The binder covered a surface of a DUF721 domain-containing protein from an Elusimicrobiota bacterium that ran from the amino-terminal tail, across helices bearing hydrophobic side chains and lysines, to a group of strands. Structures and outcomes alike were computed, so every statement about binding is a prediction drawn from a modeled interface.

Target, possibly one domain of the full protein: MINLLHTFFSKSTFLMKDFVKSADVLKKIFYNLGISENLTKLYFIWEEVVGPKLAKKIQLCGVKKDVLLVTVETPAHHHYLKLHKKDWLEKINKMCSKESEVVYNDIKVIRL

Starting binder, a 70-residue minibinder: SSEYPEEGDEDYYNAAQGGNYEYMYLMTREQAQQVDNLFEEAARSASTEEEMERSMLEIAEVMRRMMEQQ

Folding the sequences together gives this model.
Amino acid sequence: MINLLHTFFSKSTFLMKDFVKSADVLKKIFYNLGISENLTKLYFIWEEVVGPKLAKKIQLCGVKKDVLLVTVETPAHHHYLKLHKKDWLEKINKMCSKESEVVYNDIKVIRL
Amino acid sequence: SSEYPEEGDEDYYNAAQGGNYEYMYLMTREQAQQVDNLFEEAARSASTEEEMERSMLEIAEVMRRMMEQQ
Repeated sequence: MINLLHTFFSKSTFLMKDFVKSADVLKKIFYNLGISENLTKLYFIWEEVVGPKLAKKIQLCGVKKDVLLVTVETPAHHHYLKLHKKDWLEKINKMCSKESEVVYNDIKVIRL
Repeated sequence: SSEYPEEGDEDYYNAAQGGNYEYMYLMTREQAQQVDNLFEEAARSASTEEEMERSMLEIAEVMRRMMEQQ
């Protein structure tokens, strides 16, 4: 199984890098996929918090209740996630708008 | 690359207990290859932002239909 969110985001960003406002285009595209505005916003927050290079290695796949679900490419990335989990959760929750009703409490790894 | 270490279940999400994942979208490798081909065609054919946006929306619709088949 391949992560749809990361696949579409990565390829769309690569193809749109010479075009203006690719983030706005990606938001429209996620909306057309039936992805909620909250998940779209969370996907961009994830990349901002962990950085674009690391987001390719520790990929946001989705959410169940208040738990973020991610894949990790290697055991080293899993260890890095464990080390930074608390800091990343704090940054993610801070960047979620005050209109967000969800406070995320954990990041768990799912295997594809 | 290496398999990641065997941790206990506390760090891993058990997909068997999960059932309905909010906002989790996955594709098969065949579907991902089809999507790759569509992105490559868009890169070859689109020359304006509007053409690229239309191509991306068409690809998104294909991916949505793939998810409906799951």

The starting binder had no reliable modeled placement on the target. It served as the first reference, the best design so far, from which each candidate was made and against which it was judged.

The first candidate changed tyrosine 23 to glycine, tyrosine 25 to phenylalanine and leucine 26 to tyrosine, all in one loop, and was predicted to be very helpful. A defined complex appeared. Phe25 packed against target Leu4 and Leu5 and formed a backbone hydrogen bond with Leu4, while Tyr26 lay against target Met1 and Leu112. Gly23 only grazed the surface. Aromatic rings suit such nonpolar neighbors, but no single edit could be credited. This candidate became the reference.

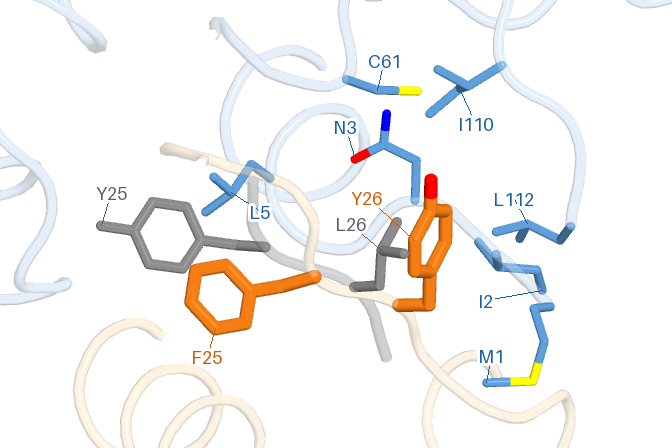
Tyrosine 25 to phenylalanine and leucine 26 to tyrosine near target Met1, Leu5 and Leu112, with old side chains gray, new ones orange and target residues blue. Throughout, dashed lines are the polar contacts of just the one model drawn; a bond that most other predictions lack is treated as absent in the text.

Changing glycine 23 to aspartate, methionine 27 to alanine and alanine 60 to leucine was predicted to be very harmful. The binder no longer docked convincingly. In the reference, loop residue Met27 had packed against target Ile2, Leu4 and Thr7, and Ala60, in the second helix, against target Phe8 and Leu33. Lost packing or crowding could each have been responsible.

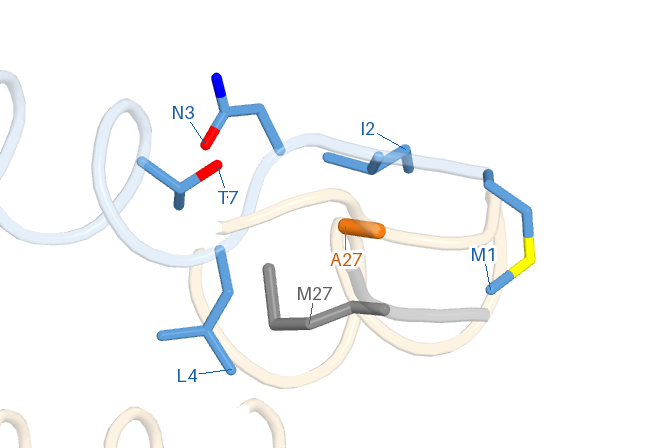
Methionine 27 to alanine, laid onto the earlier design's pose, near target Ile2, Leu4 and Thr7.

Methionine 27 to alanine, taken alone, was also predicted to be very harmful. It was enough to leave the complex undefined. Alanine could in principle keep the backbone hydrogen bond to target Ile2, so the likely loss was the long, flexible side chain that filled the space among Ile2, Leu4 and Thr7.

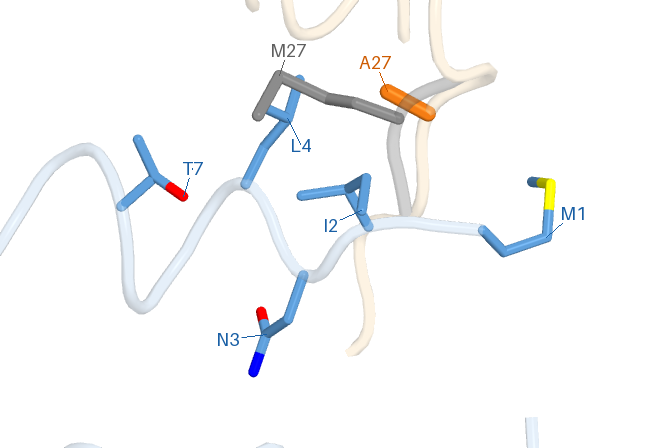
Methionine 27 to alanine beside target Ile2, Leu4 and Thr7.

The next candidate combined phenylalanine 39 to tryptophan, glutamate 49 to arginine and alanine 60 to glutamate, with a strongly harmful predicted effect. No dependable placement remained. Phe39, in the first helix, had rested on target Phe8, Lys11, Ser12 and Leu15, and Glu49, in the second, on target Phe19. A larger ring might not have fitted, and a charge at position 60 would have faced hydrophobic residues, but these possibilities were not separated.

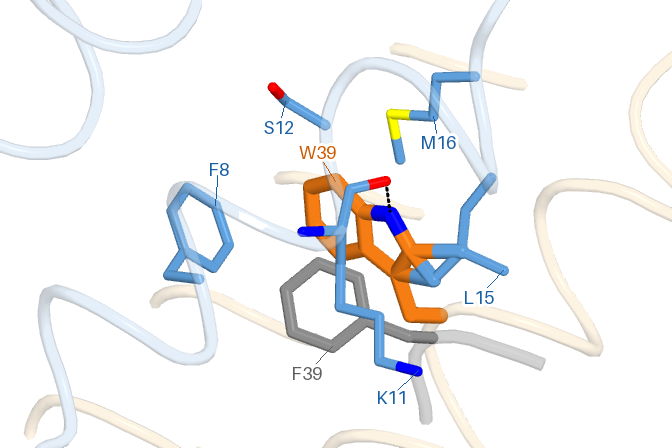
Phenylalanine 39 to tryptophan among target Phe8, Lys11, Ser12 and Leu15.

Methionine 56 to lysine, in the second helix, was predicted to be very harmful. The methionine had packed against target Ser12, Met16 and Ile29, and without it the model found no trustworthy arrangement. Lysine has a similar length, but its charged tip was probably costly to bury in this largely nonpolar site.

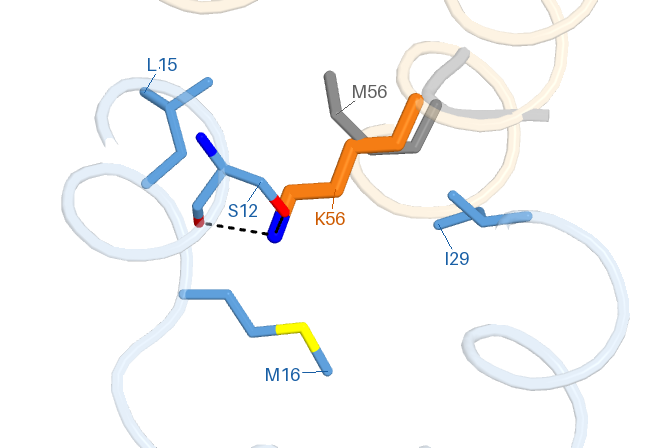
Methionine 56 to lysine near target Ser12, Met16 and Ile29.

At the neighboring position, leucine 57 to glutamate was predicted to be helpful. Leucine had touched target Ile29 and Asn32. Glutamate kept the Ile29 contact and added a salt bridge to target Lys28, which suggested that this site lay at the border of the hydrophobic patch, where an acid could reach a partner. Smaller shifts elsewhere included new packing of binder Ile59 against target Phe8. The edit entered the reference.

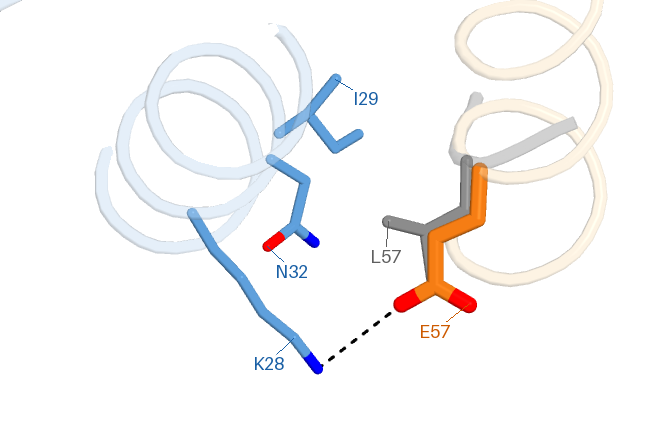
Leucine 57 to glutamate beside target Lys28, Ile29 and Asn32.

Alanine 32 to glutamate, in the first helix, was predicted to be helpful and was carried forward too. Both side chains packed against target Ile2, so local contacts did not explain the gain. Farther away, binder Asn20 gained a hydrogen bond from its backbone to target Lys64, and binder Tyr21 settled against target Cys61 and Gly62.

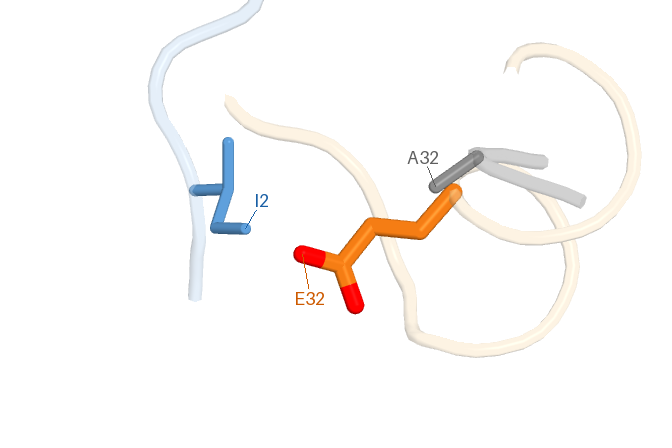
Alanine 32 to glutamate next to target Ile2.

Together, methionine 24 to valine, arginine 29 to glutamate and serine 55 to alanine were predicted to be harmless, leaving the reference unchanged. None of the original residues had held a steady target contact. Val24, in the loop, now packed against target Cys61 and Ile110, while on the helices Glu29 brushed target Ile2 and Ala55 made no lasting contact. Lost hydrogen bonds to target Lys64 may have offset the added packing.

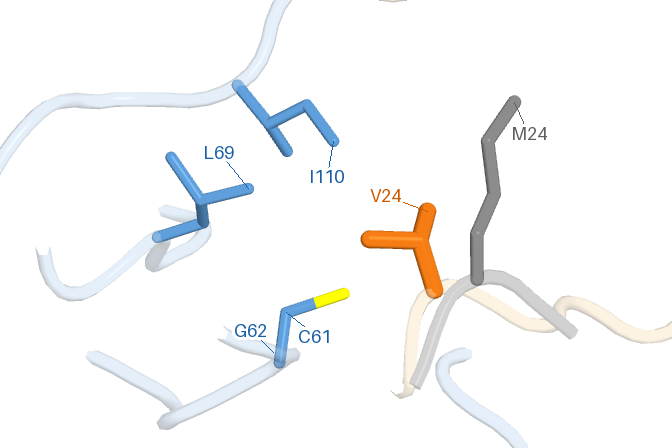
Methionine 24 to valine near target Cys61 and Ile110.

For glycine 23 to phenylalanine, the predicted effect was very harmful. The glycine backbone had been hydrogen bonded to target Asn3, and the edited binder had no credible placement. The loop probably needed glycine's small size or backbone freedom, an inference consistent with the poorly defined complexes that carried tyrosine or aspartate here, although those had other differences.

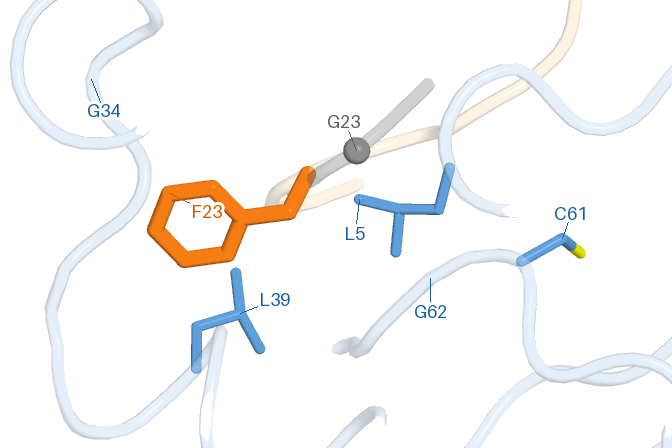
Glycine 23 to phenylalanine near target Leu5, Leu39, Cys61 and Gly62.

Three loop edits, proline 5 to alanine, glutamate 10 to proline and methionine 24 to valine, were predicted to be harmless and were not retained. Position 5 stayed clear of the target, and position 10 gave up only faint contacts with target Asp106 and Lys108. Val24 again reached target Cys61 and Ile110, but binder Asn20 and Tyr21 again lost contacts nearby. Extra packing thus brought no net benefit.

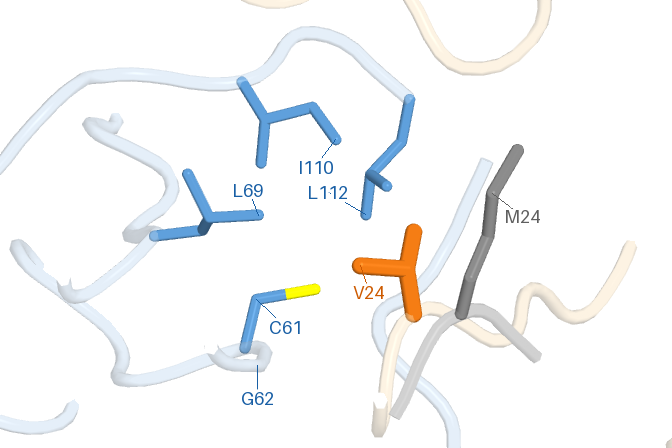
Methionine 24 to valine beside target Cys61, Leu69 and Ile110.

Arginine 29 to glutamate by itself was predicted to be harmless. Neither residue engaged the target steadily from this place on the first helix, which probably explained why reversing the charge mattered so little. The reference kept arginine.

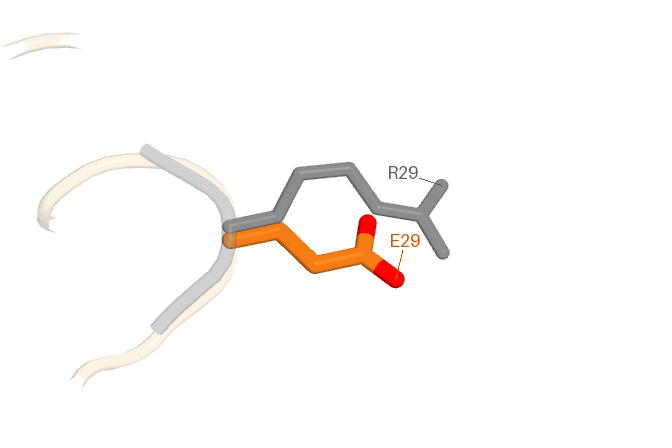
Arginine 29 to glutamate, with no target residue close enough to be drawn.

A candidate with isoleucine 59 to phenylalanine, in the second helix, was predicted to be very harmful. Isoleucine had packed against target Phe8, whereas the variant did not settle into a reliable complex. Both side chains are hydrophobic, so shape was the likelier cause, with the rigid ring perhaps crowding Phe8 or the binder's own helices.

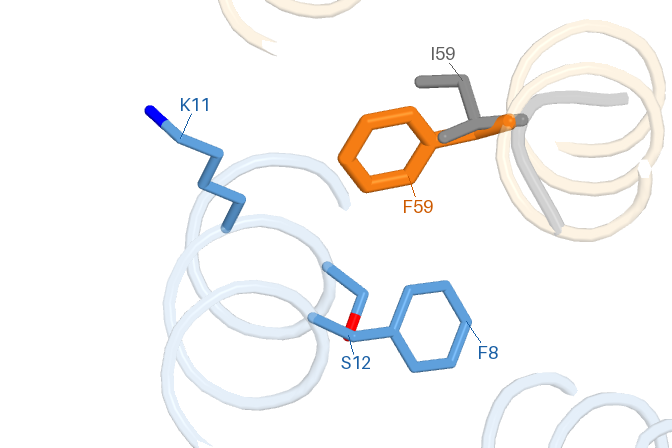
Isoleucine 59 to phenylalanine near target Phe8, Lys11 and Ser12.

The combination of tyrosine 21 to phenylalanine, tyrosine 26 to asparagine and methionine 56 to glutamate was predicted to be very harmful. Phe21 kept part of the tyrosine's packing on the target strands but lost Cys61 and Lys64. Asn26 replaced ring packing with a hydrogen bond to the backbone of target Met1. Glu56 left target Met16, touched Phe8, and formed a hydrogen bond to Ser12 and a salt bridge to Lys21. The new polar bonds apparently did not repay what was lost, though the blame could not be divided.

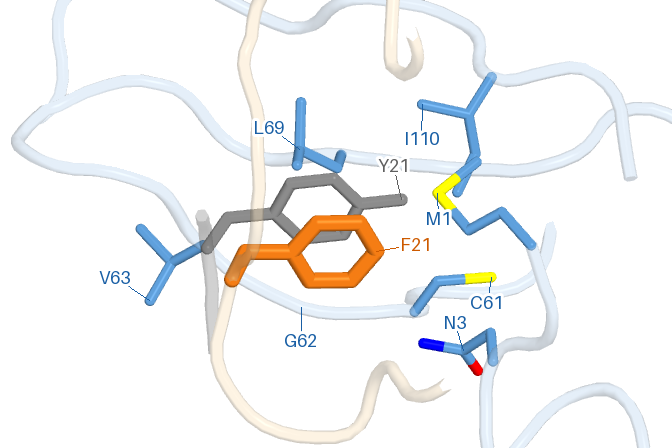
Tyrosine 21 to phenylalanine near target Cys61, Gly62, Leu69 and Ile110.

Tyrosine 26 to glutamate was predicted to be harmful. The tyrosine had packed against target Met1 and Asn3, while glutamate reached only Met1. Its neighbor Phe25 also lost a hydrogen bond to target Asn3 and its packing on Leu4. The broad ring therefore seemed to help hold this stretch of loop against the target's tail.

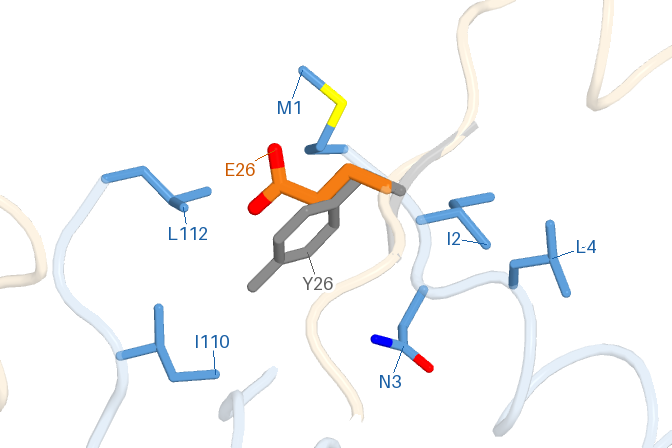
Tyrosine 26 to glutamate beside target Met1, Asn3 and Leu4.

On its own, glutamate 10 to proline was predicted to be harmless and was set aside. Glutamate had skimmed target Asp106 and Lys108, and proline skimmed only Lys108. Binder Tyr13 lost its backbone hydrogen bond with target Arg111 but gained packing on Ile110, an apparently even exchange.

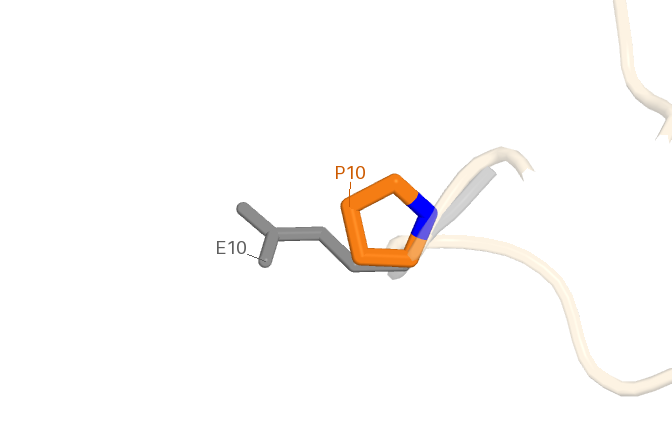
Glutamate 10 to proline, with no target residue near enough to be shown.

Methionine 52 to phenylalanine, in the second helix, was predicted to be very harmful. Both residues packed against target Leu15, Met16 and Phe19, so the local partners offered no explanation. Binder Tyr13, however, lost its contacts with target Lys64 and Lys108, raising the possibility that the bulkier ring shifted the binder as a whole.

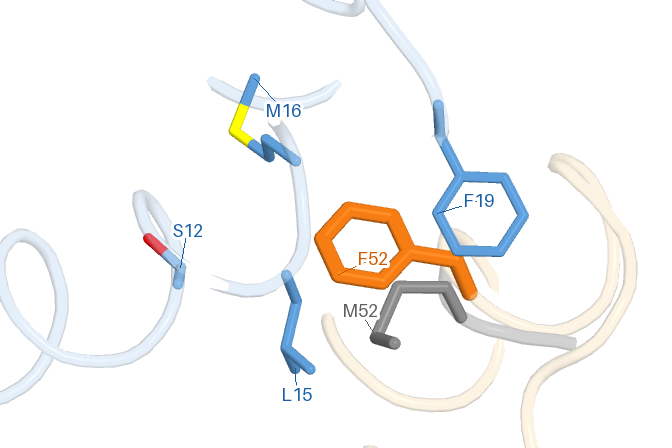
Methionine 52 to phenylalanine against target Leu15, Met16 and Phe19.

A candidate carrying phenylalanine 25 to valine, aspartate 36 to glutamate and glutamate 57 to histidine was predicted to be harmful. Val25 kept the backbone hydrogen bonds but no longer reached target Leu5. In the first helix, Glu36 lost the salt bridge that aspartate had made with target Lys11. His57 still touched target Ile29 but did not pair with Lys28, and binder Glu53 lost its bridge to that lysine too. Any of these losses could have contributed.

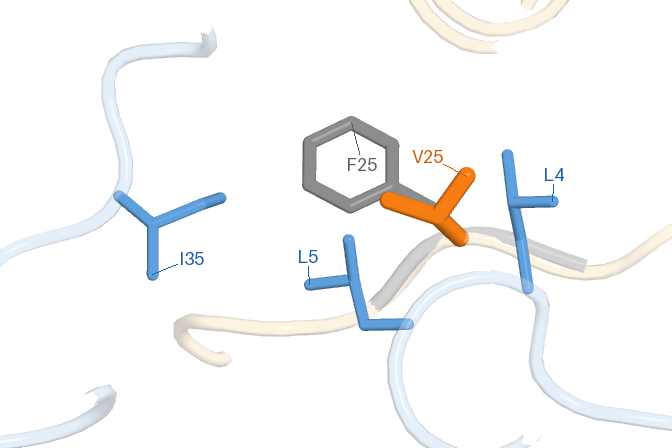
Phenylalanine 25 to valine near target Leu4, Leu5 and Ile35.

The best design was therefore the reference carrying Gly23, Phe25, Tyr26, Glu32 and Glu57. Its interface was modeled with confidence, and it was predicted to bind far better than the starting binder.

Final binder: SSEYPEEGDEDYYNAAQGGNYEGMFYMTREQEQQVDNLFEEAARSASTEEEMERSMEEIAEVMRRMMEQQ

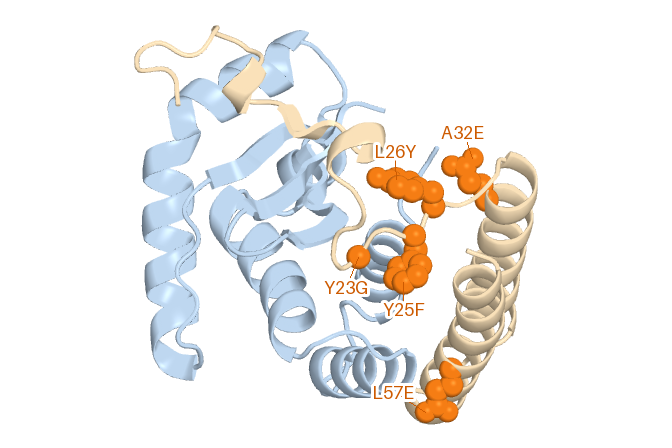
The final complex, with the target pale blue, the binder pale orange and side chains that differ from the start as orange spheres.

The predictions favored a binder whose loop followed the target's amino-terminal tail, with glycine at 23, aromatic rings at 25 and 26, and methionine at 27. Against the target's helices they favored closely fitted hydrophobic residues, notably Met52, Met56 and Ile59, accompanied by Phe39 and Ala60, which were never edited alone. Acids suited the border, where Glu57 and Glu53 met target Lys28 and Asp36 met target Lys11, and Glu32 was favored for less evident reasons. Binder Asp11, Tyr12, Tyr13 and Tyr21 contacted the target's strands, although their individual contributions were not isolated. Positions 10 and 29 tolerated the changes tried. The predictions argued against bulk at 23, shortening the side chain at 27, charge at 26 or 56, and aromatic replacements at 52 or 59.